# Side-chain replacements in a nanobody against an outer membrane β-barrel

The target is an outer membrane protein beta-barrel domain-containing protein: MKNSLIALALAAALPFTASAAENLSYNYAEADYAKTDVDGIKADGWGVKGSYGFLPNFHAFGEYSRQEVDHTNIKVDQWKVGAGYNVEIAPSTDFVARVAYQKFDRKHGLDFNGYSAEAGIRTAFGAHAEVYGMVGYEDYAKKHGVDIDGQWYGRLGGQVKLNQNWGLNGELKMNRHGDKEYTVGPRFSW

The starting binder is a nanobody: QVQLVETGGGLVQAGGSLRLSCAASGNTFSLYDMGWYRQAPGKQRELVAAIYVDGVTDYADSVQGRFTISRDNAKNAVYLQMNSLTPEDTAVYFCNAIQVGYSGSGLFKMYWGQGTQVTVSS

The predicted pose of the binder on its target:
């Protein structure tokens, strides 16, 4: 069927009865220090995140990170690209839902691709801070007899805004096995 | 869970050879990246050699051409053949296994053996 453009056009035509809350921008770029901590296995490195609001209630987003496992030369790349829906549901507070394609990749090792879906709340405290919390589910395709079980996760984060464009953002992602990923870094918003 | 047991260490004269073996317990051994690391007294643990899931090998510059890593997936074993040994190769040698991915966050598990001593006398 050659009508994938019709589905995209219909998604773009969804009614917009409310937009993002004041002081919550979906146009940003962020550079991060990234750290992973799992039961005596640590990795750290860097990452970037970006978001672009292409309609009042919709945004595209992406993430990339590279971390090196402590005491080894092993580097792991992670990619995520997706789209989200945002709508103000209370003063200074948005409901946010996101879906993404994601990839876990490593030279000479197994690589995996998968998807995630998450939903949650993002709220501003005036022009100086925001916090957000998301609950999501992610799963990867089975590869070479390895089946990465799907699982839910949580993300909690916030930003302290230094001015109308620059802030410092921090985030923790955790799954039910207690695996933790941290990011912290500057965010430029417009 | 994976348990790793190293054997084959000992005392050898400079110019000699040793073969280290690492036996792994557990299933899915063929899906693990395997490696040998060493730690001399007062120094940080360093990679010596790795053999990846796809069979590609990687070596530290200081051992390139002298050491050979190999694996036998049917026996759940990885080996390090060490030739032309020098006193600078004296260290505890550790086997390592990395299991990628029972987690949706891209997580991995890393397992270490208890180590085997290699001493190279002049």
């Amino acid at each position: 069927m050659k009508n994938s453009l019709i589905a995209l056009a219909l998604a773009a035509a969804l009614p917009f009865t409310a937009s993002a809350a004041e002081n919550l921008s979906y146009n940003y770029a962020e550079a991060d220090y990234a750290k992973t901590d799992v039961d005596g296995i640590k990795a750290d490195g860097w990452g970037v995140k970006g978001s672009y609001g292409f309609l009042p209630n919709f945004h595209a987003f992406g993430e990339y990170s590279r971390q090196e496992v402590d005491h080894t030369n092993i580097k792991v790349d992670q990619w995520k690209v997706g789209a989200g829906y945002n709508v103000e549901i209370a003063p200074s507070t948005d409901f946010v839902a996101r879906v993404a394609y994601q990839k876990f990749d490593r030279k000479h090792g197994l690589d995996f691709n998968g998807y995630s879906a998450e939903a949650g709340i993002r709220t501003a405290f005036g022009a100086h801070a925001e916090v957000y919390g998301m609950v999501g589910y992610e799963d990867y395709a089975k590869k070479h007899g390895v089946d990465i079980d799907g699982q839910w996760y949580g993300r909690l984060g916030g930003q302290v805004k230094l001015n109308q464009n620059w802030g410092l953002n921090g985030e923790l992602k955790m799954n039910r096995h207690g695996d933790k990923e941290y990011t912290v870094g500057p965010r430029f918003s417009w | 869970q994976v348990q790793l047991v190293e054997t084959g260490g000992g005392l050898v004269q400079a110019g000699g050879s040793l073969r280290l073996s690492c036996a792994a317990s557990g299933n899915t051994f063929s899906l693990y990246d395997m490696g040998w690391y060493r730690q001399a007294p007062g120094k940080q643990r360093e990679l010596v050699a790795a053999i990846y899931v796809d069979g590609v090998t990687d070596y530290a510059d200081s051992v390139q051409g002298r050491f050979t890593i190999s694996r036998d997936n049917a026996k759940n074993a990885v080996y390090l053949q060490m030739n032309s040994l020098t006193p600078e190769d004296t260290a505890v040698y550790f086997c390592n296994a990395i299991q990628v991915g029972y987690s949706g966050s891209g997580l991995f598990k890393m397992y270490w053996g208890q180590g085997t001593q290699v001493t190279v006398s002049s």

The site spans strands and loops of the barrel. Target Val38, Ile41, Val69 and Phe104 offer hydrophobic surface on the strands, while the loops present Asn73, Arg106, His108 and Leu110. Initially, the nanobody's CDR2 sits against target His108, its Asp33 forms a salt bridge with target Arg106, and CDR3 reaches the strands.

All structures and binding effects here are predicted by computation, and none has been measured in a laboratory. Numbering is sequential along each chain and follows no antibody scheme. Each mutant is built from, and compared with, the best design so far, called the reference.

## 1. V56T

Val56 in CDR2 rests against target His108. With threonine there, predicted affinity is essentially unchanged, and the starting design remains the reference. Thr56 keeps the contact and adds a hydrogen bond to the histidine, which may only repay the cost of taking its hydroxyl out of water.

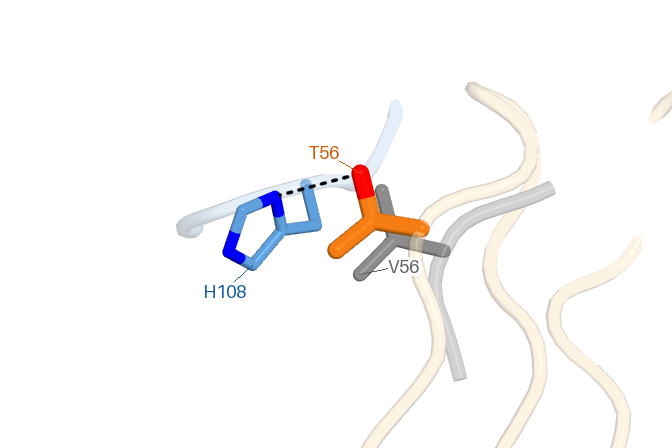
V56T beside target His108, with the old side chain in gray, the new one in orange and the target in blue. The close-ups each come from a single predicted structure, whose polar contacts are dashed; the text counts only contacts that most of the models share.

## 2. L107S and F108W

In CDR3, Leu107 touches target Val38 and Asp179, and Phe108 lies on target Ile41, Val69 and Val76. Predicted affinity increases, and this mutant becomes the reference.

Trp108 spreads across target Thr36, Val38, Ile41, Ala43 and Val69. Ser107 meets target Ile148, and binder Tyr102 picks up target Tyr140. The larger indole probably covers this mostly hydrophobic surface better, although the two replacements are not separated.

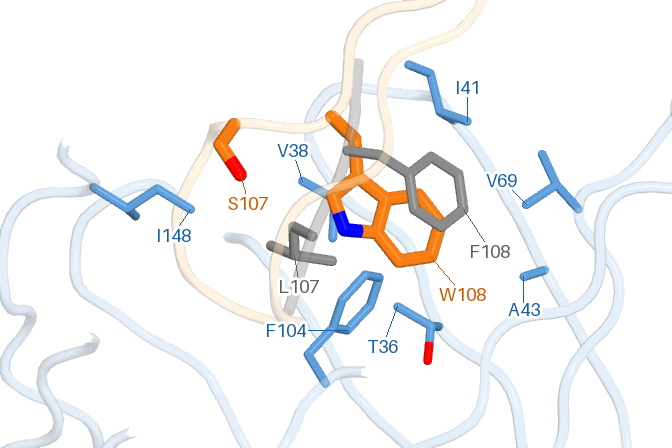
F108W and L107S with target Thr36, Val38, Ile41, Ala43, Val69, Phe104 and Ile148.

## 3. V53I and V100I

Val53 in CDR2 shares a backbone hydrogen bond with target His108, while Val100 in CDR3 contacts target Val69, Phe104 and Arg106. The pair is expected to enhance affinity, and both are carried forward.

Ile53 lies against target Gly109 and Leu110, and Ile100 against target Val69, Ile74 and Phe104. Binder Ile98 gains target Thr72, while binder Ser107 leaves target Ile148. Slightly longer side chains may fill space better while keeping the β-branched shape; either could be responsible.

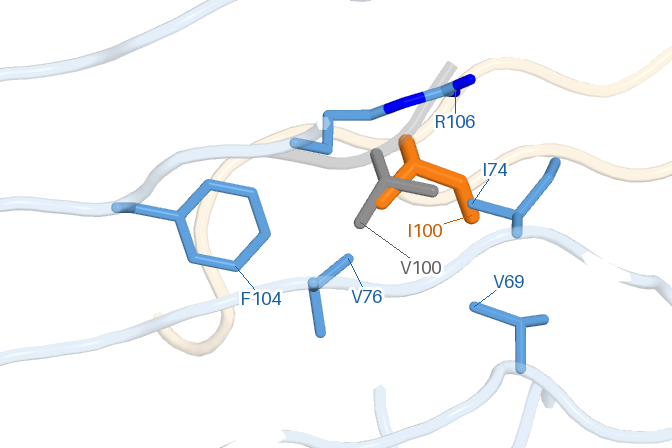
V100I among target Val69, Ile74, Val76, Phe104 and Arg106.

## 4. D54E and G101E

Asp54 in CDR2 sits against target His108 and hydrogen-bonds to it. Gly101 in CDR3 only grazes target Phe104 and Phe112. Predicted affinity is lower with the two glutamates, so the reference stands.

Glu54 loses the hydrogen bond, and Glu101 presses on target Phe112, Val146 and Ile148. The missing bond and a charge among hydrophobic groups are both plausible costs.

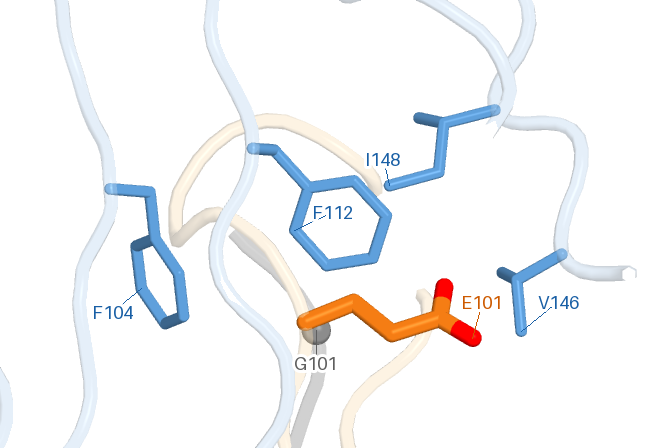
G101E with target Phe104, Phe112, Val146 and Ile148.

## 5. Q99F

Gln99 in CDR3 makes no lasting contact with the target. Predicted affinity is higher with phenylalanine, which joins the reference. Phe99 reaches target Leu110, already a partner of binder Ile53. This single replacement earns the credit itself, probably by extending a hydrophobic contact.

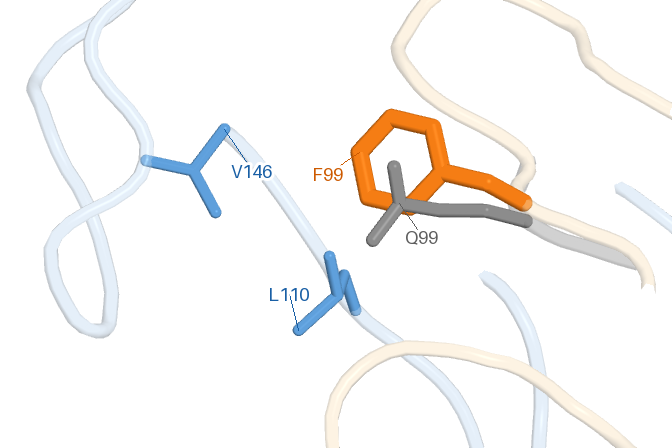
Q99F near target Leu110 and Val146.

## 6. D54E and D58Y

Both CDR2 aspartates make hydrogen bonds, Asp54 to target His108 and Asp58 to target Asn73. Predicted affinity decreases, and neither replacement is kept.

Glu54 still touches the histidine without bonding to it, and Tyr58 merely brushes the asparagine. A new bond from binder Tyr52 to target Asn73 apparently does not compensate. Both mutants containing Glu54 lose the same bond, suggesting that aspartate has the more suitable length.

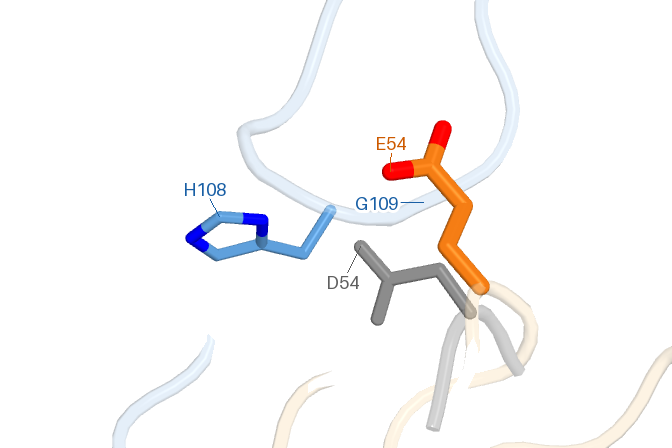
D54E next to target His108 and Gly109.

## 7. I98W and S105Y

Within CDR3, Ile98 contacts target Thr72 and Ile74. Ser105 touches target Ile148 and makes a backbone hydrogen bond to target Asp179. These replacements are expected to reduce affinity greatly and are dropped.

Trp98 retains only target Ile74, and Tyr105 shifts to target Gln151 and Asn175. Binder Asp33, Tyr37 and Ile100 also lose contacts, as though one or both large rings were pushing the interface out of place.

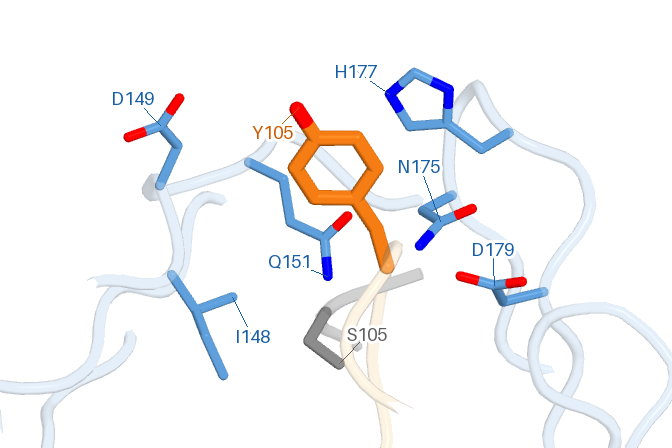
S105Y with target Ile148, Asp149, Gln151, Asn175, His177 and Asp179.

## 8. G101R

Binder Gly101 lies at the fringe of target Phe104 and Phe112. With arginine, predicted affinity is lower, so glycine stays.

Arg101 reaches target Ile148, but hydrogen bonds from binder Tyr102 to the target Asp149 backbone and from binder Ser103 to target Gln78 disappear. Binder Trp108 also leaves target Phe104. Taken with the glutamate in mutant 4, this suggests that a long side chain of either charge fits poorly here.

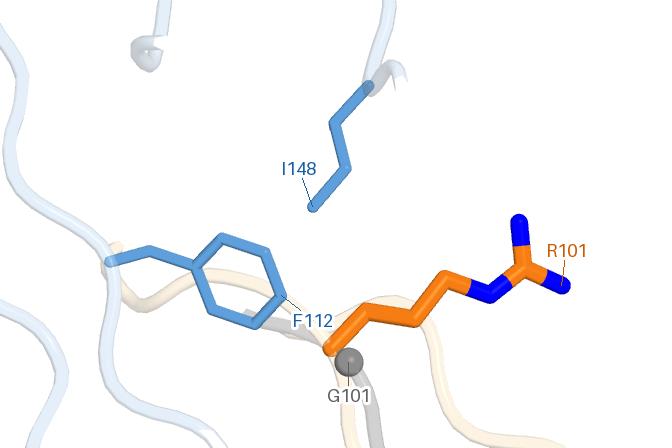
G101R beside target Phe112 and Ile148.

## 9. Y52V and S105Q

Tyr52 in CDR2 leans on target His108, and binder Ser105 engages target Ile148 and Asp179. Predicted affinity decreases sharply, leaving the reference as it is.

Val52 still meets the histidine. Gln105 keeps target Ile148, but its backbone bond switches to target Gln151, and binder Tyr102 loses its bond to target Asp149. The cost could come from the missing aromatic ring, a rearranged CDR3, or both.

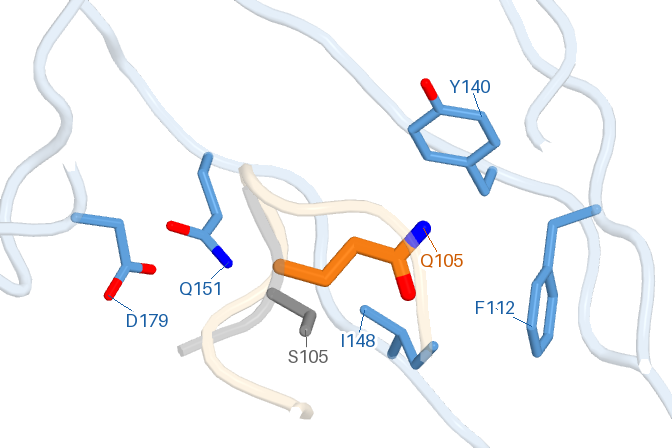
S105Q with target Phe112, Tyr140, Ile148, Gln151 and Asp179.

## 10. Y52D and D58E

Binder Tyr52 contacts target His108, while binder Asp58 bonds to target Asn73. Predicted affinity is much lower, and the mutant is set aside.

Both new residues touch target His108, with Glu58 bonding to it in place of the asparagine. Framework Tyr37 loses its hold on target His71, and binder Asp33 leaves target Ile74. Gathering carboxylates near binder Asp54 may be unfavorable, as may removing the ring.

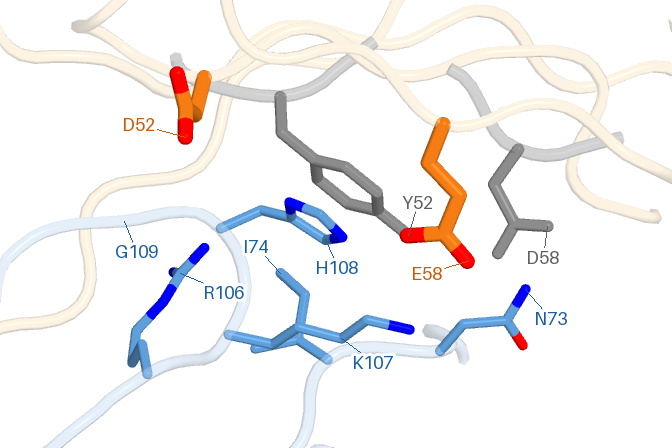
Y52D and D58E with target Asn73, Ile74, Arg106, Lys107, His108 and Gly109.

## 11. I53R and I100V

Binder Ile53 rests on target Gly109 and Leu110. In the current reference, Ile100 touches target Val69, Phe104 and Arg106. The combination is expected to reduce affinity, so both isoleucines remain.

Arg53 keeps the same partners, and Val100 contacts target Val69, Ile74 and Phe104. Further along CDR3, Gly104, Ser105 and Trp108 lose interactions. The local contacts explain little, though arginine may be a poorer match for target Leu110.

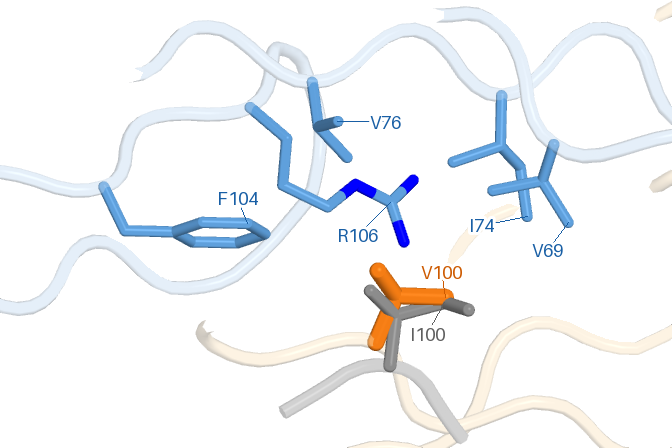
I100V among target Val69, Ile74, Val76, Phe104 and Arg106.

## 12. S103D and G106R

Ser103 in CDR3 hydrogen-bonds to target Gln78 and Glu181 and touches target Phe104. Binder Gly106 makes a backbone bond to target Asp179. Predicted affinity decreases, and the reference is retained.

All those interactions vanish: Asp103 just skims target Glu138, and Arg106 finds no stable partner. Aspartate is probably repelled by this acidic patch, and arginine may disfavor a backbone shape that glycine allows.

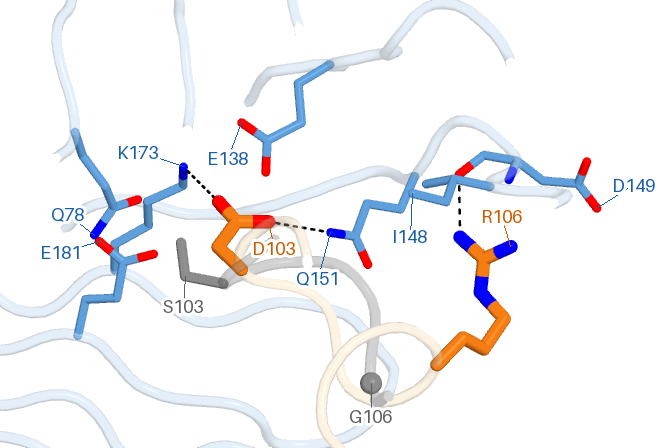
S103D and G106R with target residues including Gln78, Glu138 and Glu181.

## 13. G104A and S107D

In CDR3, Gly104 makes a backbone hydrogen bond to target Asn175, and Ser107 has only marginal contact with target Val38. This mutant has lower predicted affinity and is not kept.

Both positions preserve their contacts. However, binder Tyr102 loses target Phe112 and Asp149, and binder Ser105 loses target Ile148, which points to an indirect effect on loop shape.

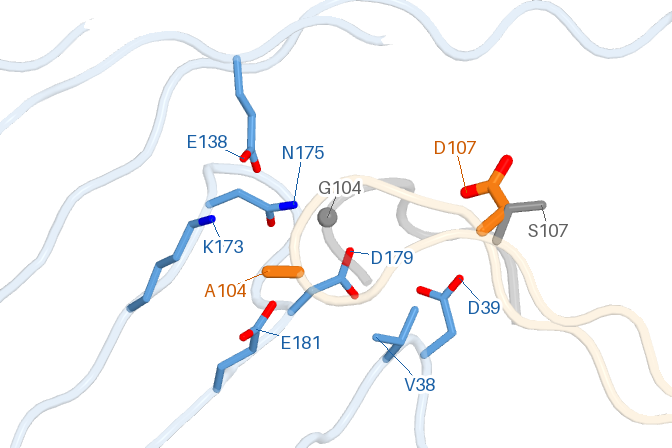
G104A and S107D with target residues including Val38, Asp39, Asn175 and Asp179.

## 14. Y52H and I98F

Binder Tyr52 sits against target His108, and binder Ile98 against target Thr72 and Ile74. Predicted affinity is far lower, so neither replacement goes forward.

His52 keeps its partner, while Phe98 contacts target Ile41, Val69 and Ile74. These contacts do not explain so large a loss. Every mutant altering position 52 or 98 fares much worse, but each carries a second replacement, so the blame remains uncertain.

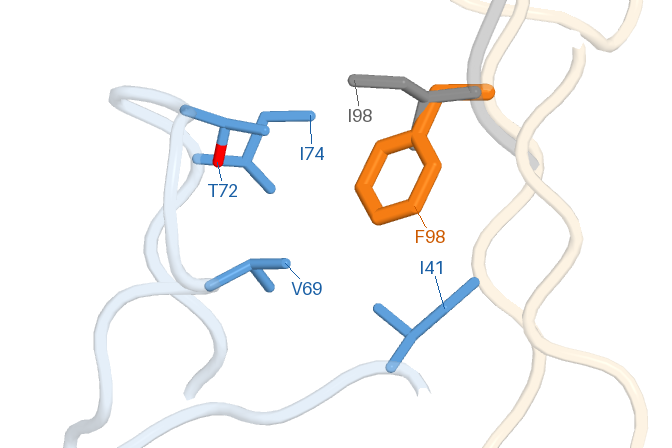
I98F with target Ile41, Val69, Thr72 and Ile74.

## 15. Y102L

Tyr102 in CDR3 nestles among target Phe104, Phe112, Tyr140 and Ile148 and hydrogen-bonds to the target Asp149 backbone. Leucine is expected to reduce affinity, and tyrosine stays.

Leu102 loses that bond and target Phe112, while binder Tyr37 and Ile100 also shed contacts. Hydrophobicity alone seems insufficient here without tyrosine's reach and hydroxyl.

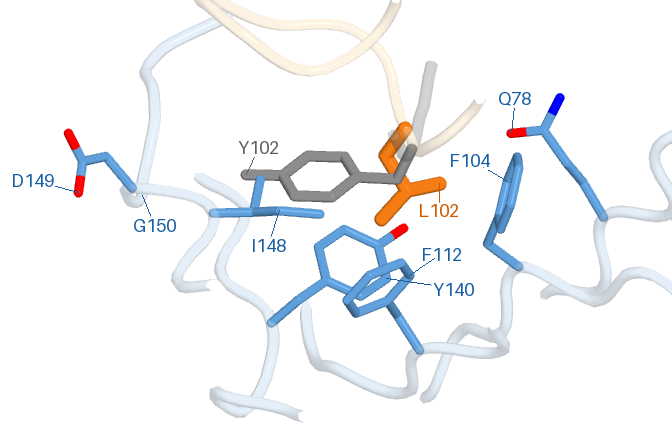
Y102L with target residues including Phe104, Phe112, Tyr140, Ile148 and Asp149.

## 16. S103T and W108F

Binder Ser103 bonds to target Gln78 and Glu181, and binder Trp108 covers target Thr36, Val38, Ile41, Ala43, Val69 and Phe104. Predicted affinity decreases steeply, and the reference holds.

Thr103 touches target Gln78 and Phe104 without the hydrogen bonds, and Phe108 reaches only target Val38 and Ile41. Binder Ile100, Tyr102 and Gly104 lose interactions too. The smaller footprint fits the reading of mutant 2, although threonine's extra methyl may contribute.

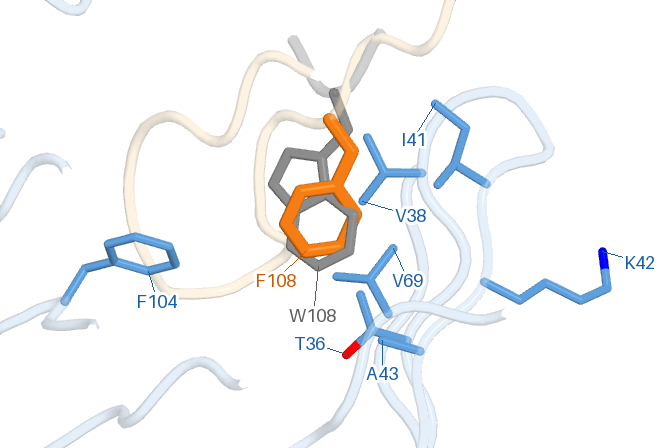
W108F with target Thr36, Val38, Ile41, Lys42, Ala43, Val69 and Phe104.

## The resulting design and what the target favors

The best design is mutant 5, which carries V53I, Q99F, V100I, L107S and F108W. Its predicted affinity is much higher than that of the starting nanobody, and its interface is modelled with confidence.

Final sequence: QVQLVETGGGLVQAGGSLRLSCAASGNTFSLYDMGWYRQAPGKQRELVAAIYIDGVTDYADSVQGRFTISRDNAKNAVYLQMNSLTPEDTAVYFCNAIFIGYSGSGSWKMYWGQGTQVTVSS

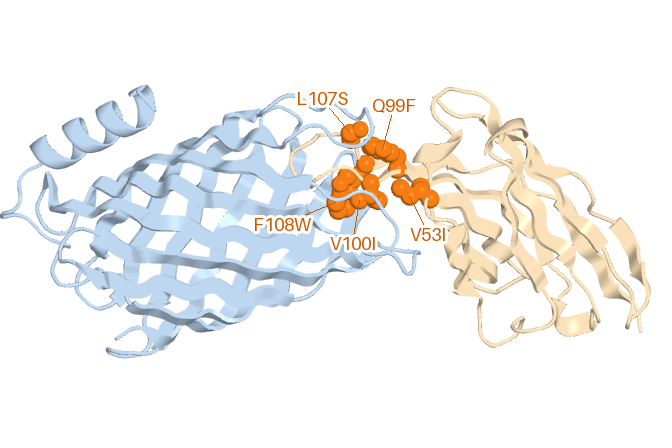
The final complex, with the target in pale blue, the binder in pale orange and side chains that differ from the start as orange spheres.

The predictions favor a binder with closely fitted hydrophobic side chains: Trp108 across the strands, Ile98 and Ile100 beside it, and Ile53 and Phe99 against target Leu110. Binder Tyr102 supplies both aromatic packing and a hydrogen bond.

They also favor small residues at binder positions 101 and 103 to 106, the latter stretch bonding to target Gln78, Asn175, Asp179 and Glu181. In CDR2, the preferred set is Tyr52 and Asp54 at target His108, with Asp58 at target Asn73; position 56 accepts valine or threonine. Binder Asp33 retains its salt bridge, though no mutant tests it.

The changes to avoid, on these predictions, are added bulk or charge in the small CDR3 residues, aromatic rings at 98, longer replacements for the CDR2 aspartates, and smaller residues at 52, 102 or 108. Most of this evidence comes from paired replacements, so the firmest individual preferences are for Phe99, Gly101 and Tyr102.